Client: The target is the Smg homolog protein: MFDILVYLFENYYTPQACPAADVLAKRLAAAGFEHEDIDDALGWLYGLAETTERCVDLAQAPSSGIRIYTDSEYQQLGTESIGFIAFLESAGVLPAPLREIVIDRALAAPETPVSLAKTKIIALMVLWSQEAEIDNLVLEELLDDDGARRLH

The starting minibinder is: SPREEQFQRFLDSLQAIIRLARAGNYDAAIRVAERAIEGATPRQREILERMRRILRRKKARSQ

Where do they meet?

Consultant: Binder helices 1 and 3 cover a mostly helical target surface, with hydrophobic residues such as Phe9, Phe87 and Leu139 among charged ones such as Glu10 and Lys120. The structures are models, so every binding effect is a prediction.

Client: Binder Gln15 touches target Phe84 and hydrogen-bonds to Lys120. What is the net effect of Q15E?

Consultant: A predicted gain. Glu15 keeps Phe84 and forms a salt bridge with Lys120, probably a better match for that positive charge here. This becomes the best design so far, the base for the next step.

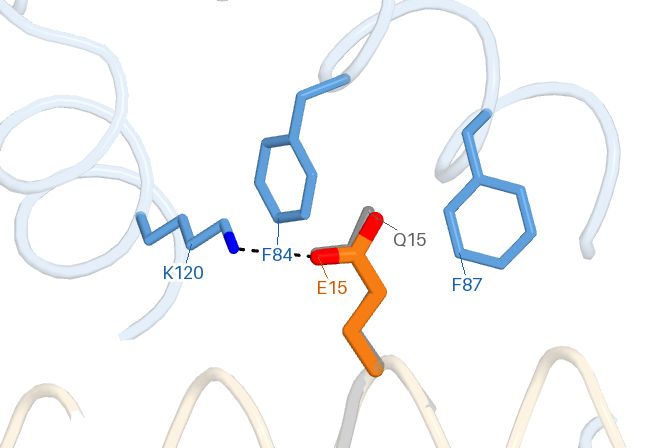
Q15E by target Phe84, Phe87 and Lys120, with the old side chain gray, the new orange and target residues blue. The close-ups each come from a single predicted structure, whose polar contacts are dashed; some don't hold up in repeat predictions, and the text doesn't count them.

Client: Binder Ile18 and Arg19 touch target Phe87, Arg22 pairs with Asp146, and Arg50 bonds to Ile134's backbone. Is combining I18Y, R19W, R22Y and R50Y bad news?

Consultant: Yes, predicted binding suffers badly. All those contacts disappear, suggesting that these aromatics together fit poorly.

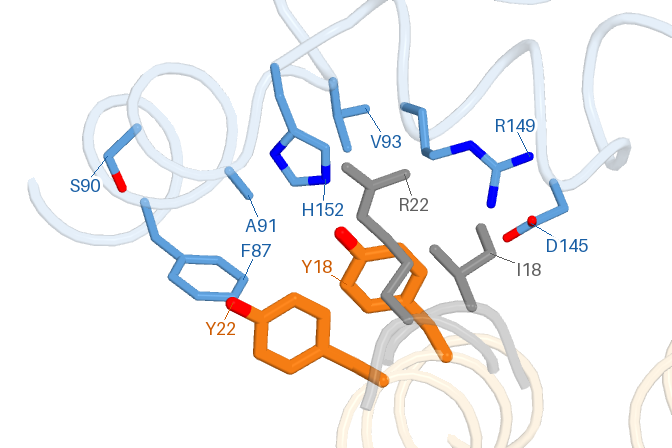
R22Y and I18Y near target Phe87, Ala91 and Val93.

Client: Binder Arg50 also touches target Leu139. Would R50K loosen the grip?

Consultant: No, the modelled grip stays about the same. Lys50 keeps Leu139 without the backbone bond, which seems dispensable. Arg50 stays.

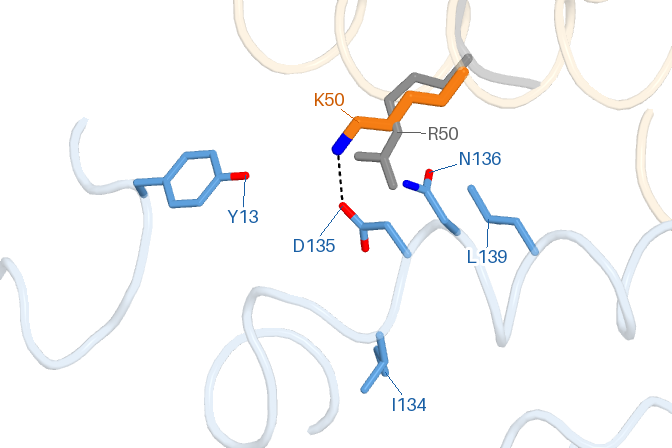
R50K near target Ile134 and Leu139.

Client: Binder Gln44 hydrogen-bonds to target Glu10. What does Q44R do overall?

Consultant: It brings a predicted loss. Arg44 makes a salt bridge with Glu10, but binder Glu46 leaves target Tyr13. The longer side chain may disturb its surroundings.

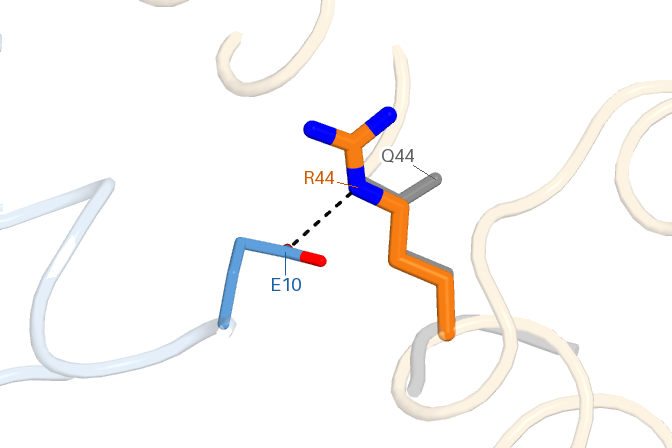
Q44R beside target Glu10.

Client: Binder Met51 rests against target Leu139 and Leu143. Is M51W bad news?

Consultant: No, the prediction is neutral. Trp51 trades Leu143 for Ile134 and Asp135, apparently an even exchange. Met51 stays.

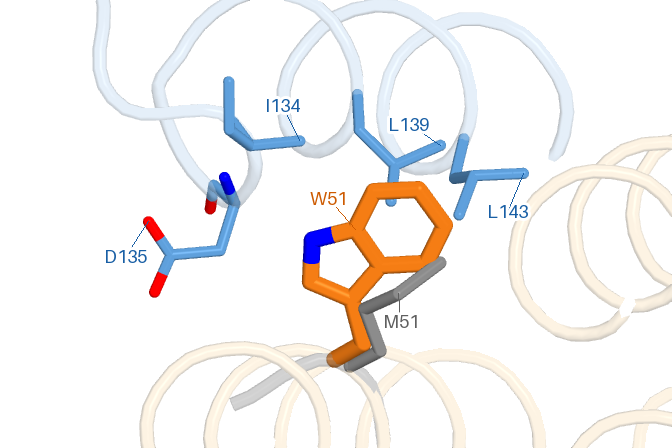
M51W among target Ile134, Asp135, Leu139 and Leu143.

Client: Binder Arg19 touches target Phe87, Glu46 bonds to Tyr13, and Met51 and Ile54 cover Leu139 and Leu143. Would R19H, E46D, M51F and I54S weaken the hold?

Consultant: Yes, it is expected to loosen. His19 keeps Phe87, but Asp46 loses Tyr13, and neither Phe51 nor Ser54 reaches Leu143. Those losses may add up.

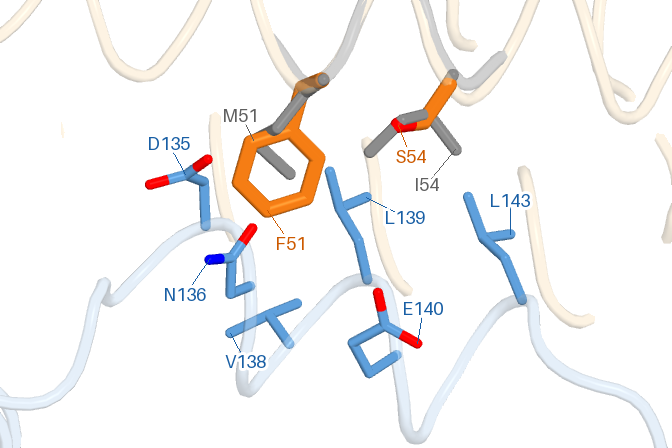
I54S and M51F near target Leu139 and Leu143.

Client: Binder Phe7 touches target Val6, Phe9 and Ile121, Gln8 bonds to Ala117, Phe10 grazes Phe9, and Glu15 pairs with Lys120. What is the net effect of F7M, Q8T, F10N and E15R?

Consultant: A large predicted loss, with no reliable placement of the binder. Arg15 could repel Lys120, but the contacts cannot show the cause.

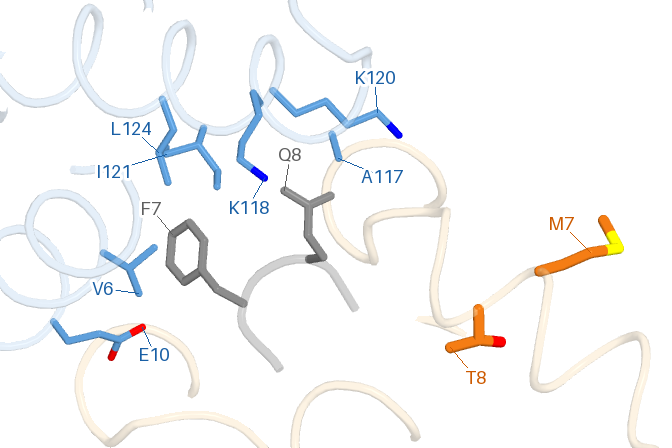
F7M and Q8T overlaid on the earlier pose near target Val6, Ala117 and Ile121.

Client: Binder Met51 covers target Leu139 and Leu143, and Lys58 pairs with Glu140 and Asp144. Do M51N and K58L spell trouble?

Consultant: No, computed binding hardly changes. The binder shifts, with Asn51 against Val138 and Leu139, and Leu58 against Leu142 and Leu143. New packing may offset the lost salt bridges. Neither mutation is kept.

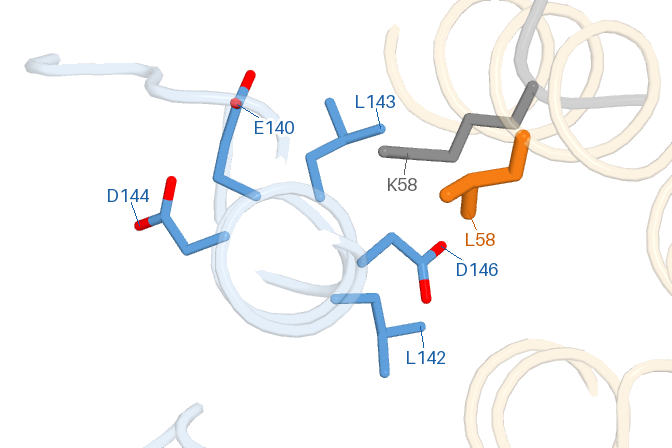
K58L near target Glu140, Leu142, Leu143 and Asp144.

Client: Binder Ile54 touches target Leu139, Glu140 and Leu143. With Lys58's salt bridges again at stake, would I54K plus K58L lose grip?

Consultant: No, the predicted grip tightens. Lys54 pairs with Asp135 and bonds to Asn136 while retaining both leucines, and Leu58 meets Leu142 and Leu143. Lysine's long carbon chain and charged tip plausibly suit this mixed surface, though I54K is not tested alone. Both carry forward.

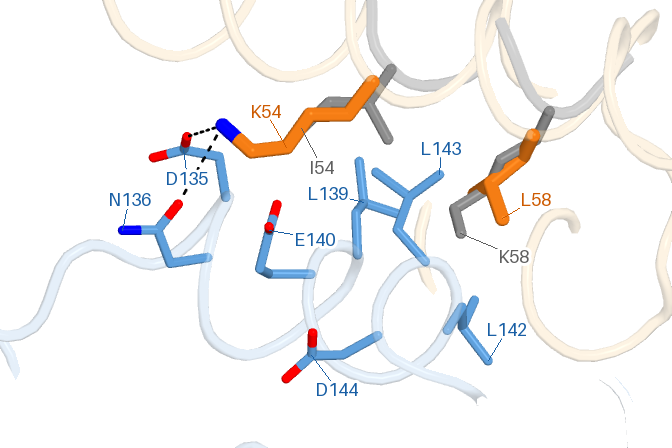
I54K and K58L along target Asp135, Asn136, Leu139, Leu142 and Leu143.

Client: Binder Phe7 lies against target Val6 and Ile121, Gln44 bonds to Glu10, and Met51 and Lys54 meet Asp135. Where do F7Y, Q44D, M51L and K54N leave binding?

Consultant: Far weaker in the model. The binder sits differently, with Tyr7 by Ile66 and Ala86. Repulsion between Asp44 and Glu10 might contribute.

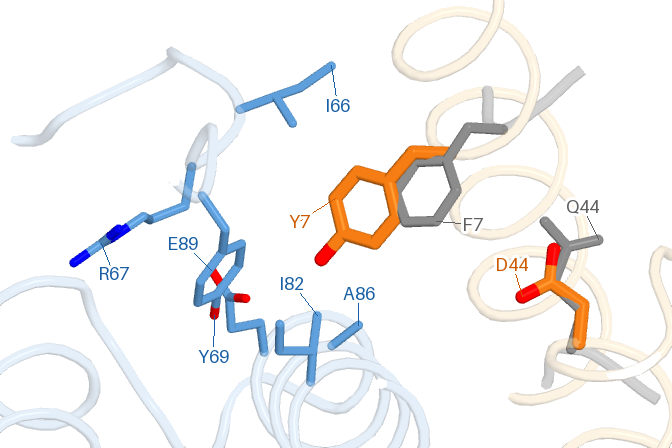
F7Y and Q44D, with the old binder overlaid on the new pose, near target Ile66 and Ala86.

Client: Binder Ile18 now touches target Phe87 and Val138. Is I18T bad news?

Consultant: No, it is predicted to be neutral. Thr18 keeps both partners, so a smaller branched side chain seems sufficient. Ile18 stays.

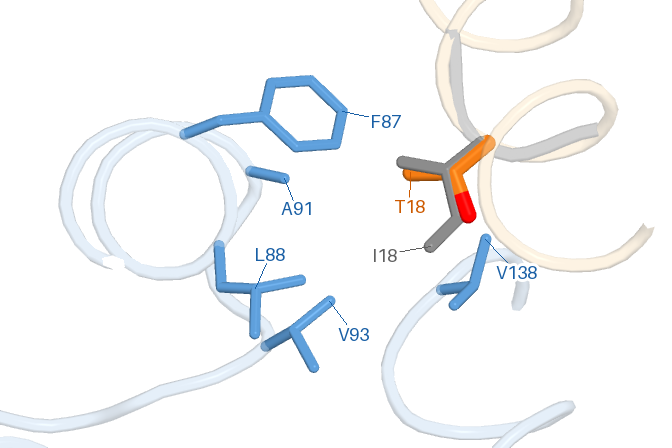
I18T beside target Phe87 and Val138.

Client: Binder Arg19 touches target Phe87, Ile47 touches Phe9, Lys54 pairs with Asp135, and Arg61 bonds to Leu143's backbone. Would R19V, I47G, K54N and R61Q loosen things?

Consultant: Yes, the computed hold weakens. Val19 keeps Phe87, but Gly47 loses Phe9, Asn54 offers Asp135 only a hydrogen bond, and Gln61 just skims Leu143. Shorter side chains probably cost reach, and glycine can destabilize a helix.

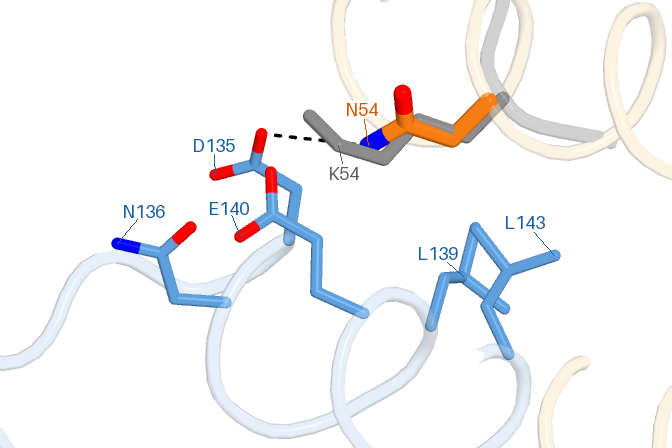
K54N near target Asp135 and Leu139.

Client: Binder Arg43 bonds to the backbone of target Phe9, Tyr12 and Tyr13. What is the net effect of R43D?

Consultant: A large predicted loss. Asp43 only brushes that stretch, and binder Thr41 loses its bond to target Glu10. Aspartate cannot donate hydrogen bonds to backbone carbonyls as arginine can, and probably repels Glu10.

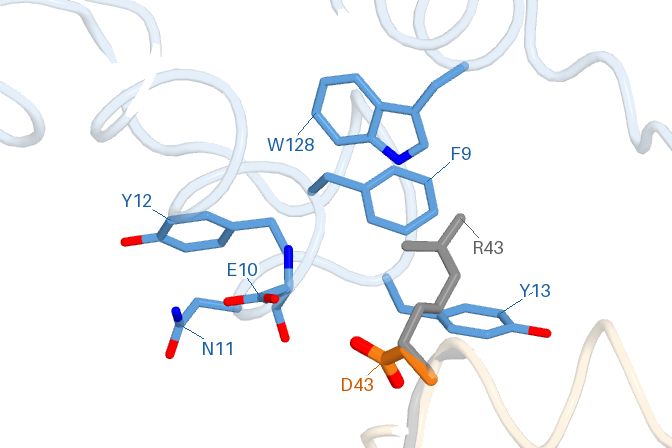
R43D by target Phe9, Glu10, Tyr12 and Tyr13.

Client: Binder Arg3 pairs with target Asp3, Leu11 touches Lys120, Ile121 and Leu124, Ala21 grazes Leu139, and Arg50 pairs with Asp135. Do R3F, L11D, A21L and R50Y hurt?

Consultant: Yes, predicted binding falls sharply, and the binder's position becomes uncertain. Removing two salt-bridge partners and putting a charge against hydrophobic residues could each contribute.

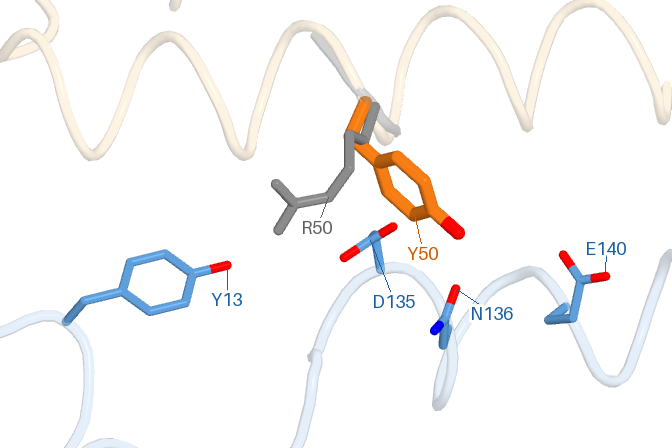
R50Y overlaid on the earlier pose near target Asp135 and Asn136.

Client: Binder Gln6 has no lasting partner, and Leu11 has those same three. Would Q6S with L11V lose grip?

Consultant: Yes, the modelled grip slackens. Ser6 stays free, and Val11 trades target Ile121 for Phe84. The contacts don't clearly explain the drop.

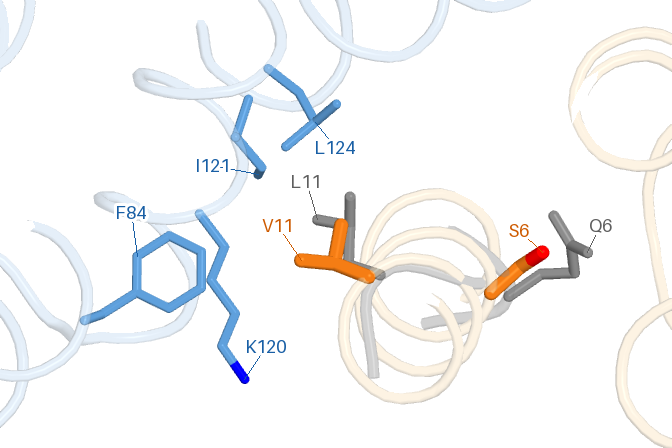
L11V and Q6S, with target Phe84, Lys120, Ile121 and Leu124.

Client: Binder Phe7 touches target Val6, Phe9, Glu10, Ile121 and Leu124, Gln8 bonds to Ala117, Leu11 meets Ile121, and Arg50 pairs with Asp135. What is the net effect of F7A, Q8V, L11V and R50K?

Consultant: A predicted gain, so all four carry forward. Ala7 keeps only Val6, Val8 covers Ala117 and Ile121, Val11 reaches Phe84, and Lys50 pairs with Glu133. Binder Glu4 also gains target Phe2 and Asp3. Smaller side chains may let helix 1 settle closer, with Val8 covering for Val11 at Ile121, but no single mutation can be credited.

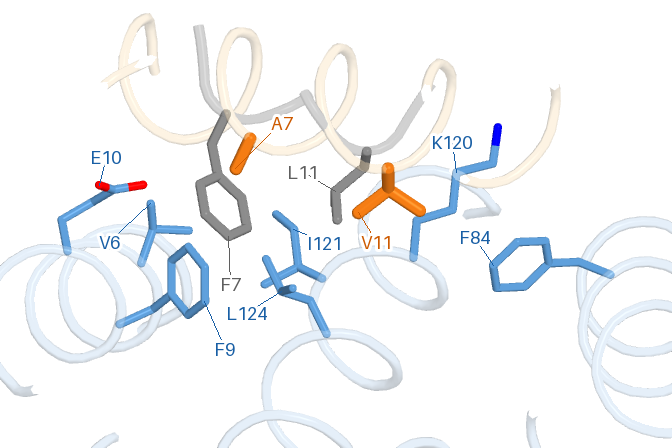
L11V and F7A near target Val6, Phe84, Ile121 and Leu124.

Client: Binder Glu15 touches target Phe84 and Phe87 and pairs with Lys120. Is going back with E15Q bad news?

Consultant: No, the prediction is neutral. Gln15 keeps both rings without the salt bridge, so the charge seems to matter less in this setting. Glu15 stays.

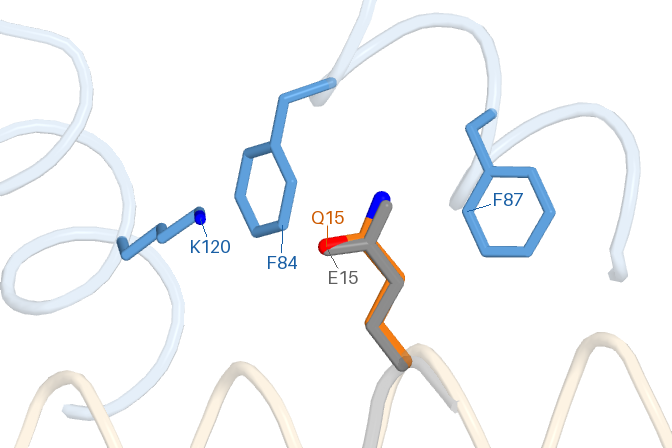
E15Q by target Phe84, Phe87 and Lys120.

Client: Binder Ser1 bonds to target Asp3, and Ile47 touches Phe9, Ile134 and Asp135. Would S1P and I47V loosen the grip?

Consultant: No, it is expected to stay about level. Pro1 loses Asp3 and Val47 keeps only Ile134, suggesting the lost contacts contribute little. Neither is kept.

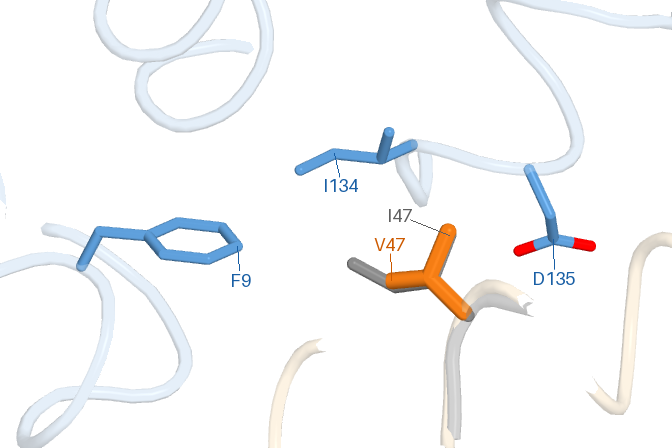
I47V near target Phe9, Ile134 and Asp135.

Client: Which design is best overall?

Consultant: The one carrying F7A, Q8V, L11V, Q15E, R50K, I54K and K58L, predicted to bind far better than the start: SPREEQAVRFVDSLEAIIRLARAGNYDAAIRVAERAIEGATPRQREILEKMRRKLRRLKARSQ

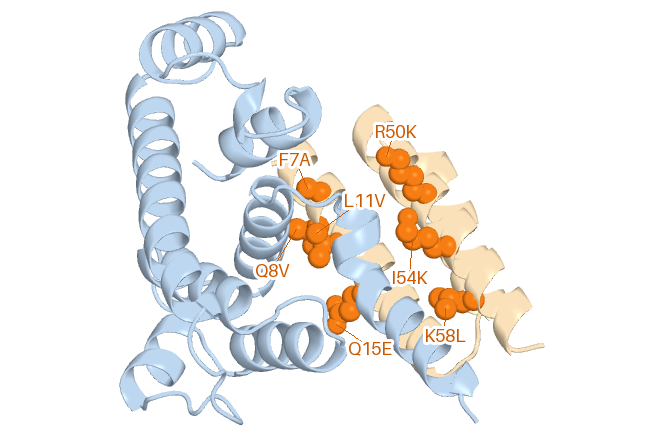
The whole final complex, target pale blue and binder pale orange, with changed side chains as orange spheres.

Client: So what does this target want?

Consultant: On binder helix 1, the predictions favor small hydrophobic residues at 7, 8 and 11, taken as a set, against target Val6, Ala117, Ile121 and Leu124. Glutamate at 15 suits Phe84 and Lys120, though glutamine serves in the final setting, and a modest branched residue at 18 suits Phe87.

On helix 3, they favor Arg43 and Gln44 near target Glu10, positive side chains at 50 and 54 for Glu133 and Asp135, and Leu58, together with Lys54, over Leu142 and Leu143. Position 51 appears tolerant.

They disfavor aspartate at 43, arginine at 44, aromatics introduced together at 18, 19, 22 and 50, and shortening several helix 3 contact residues at once.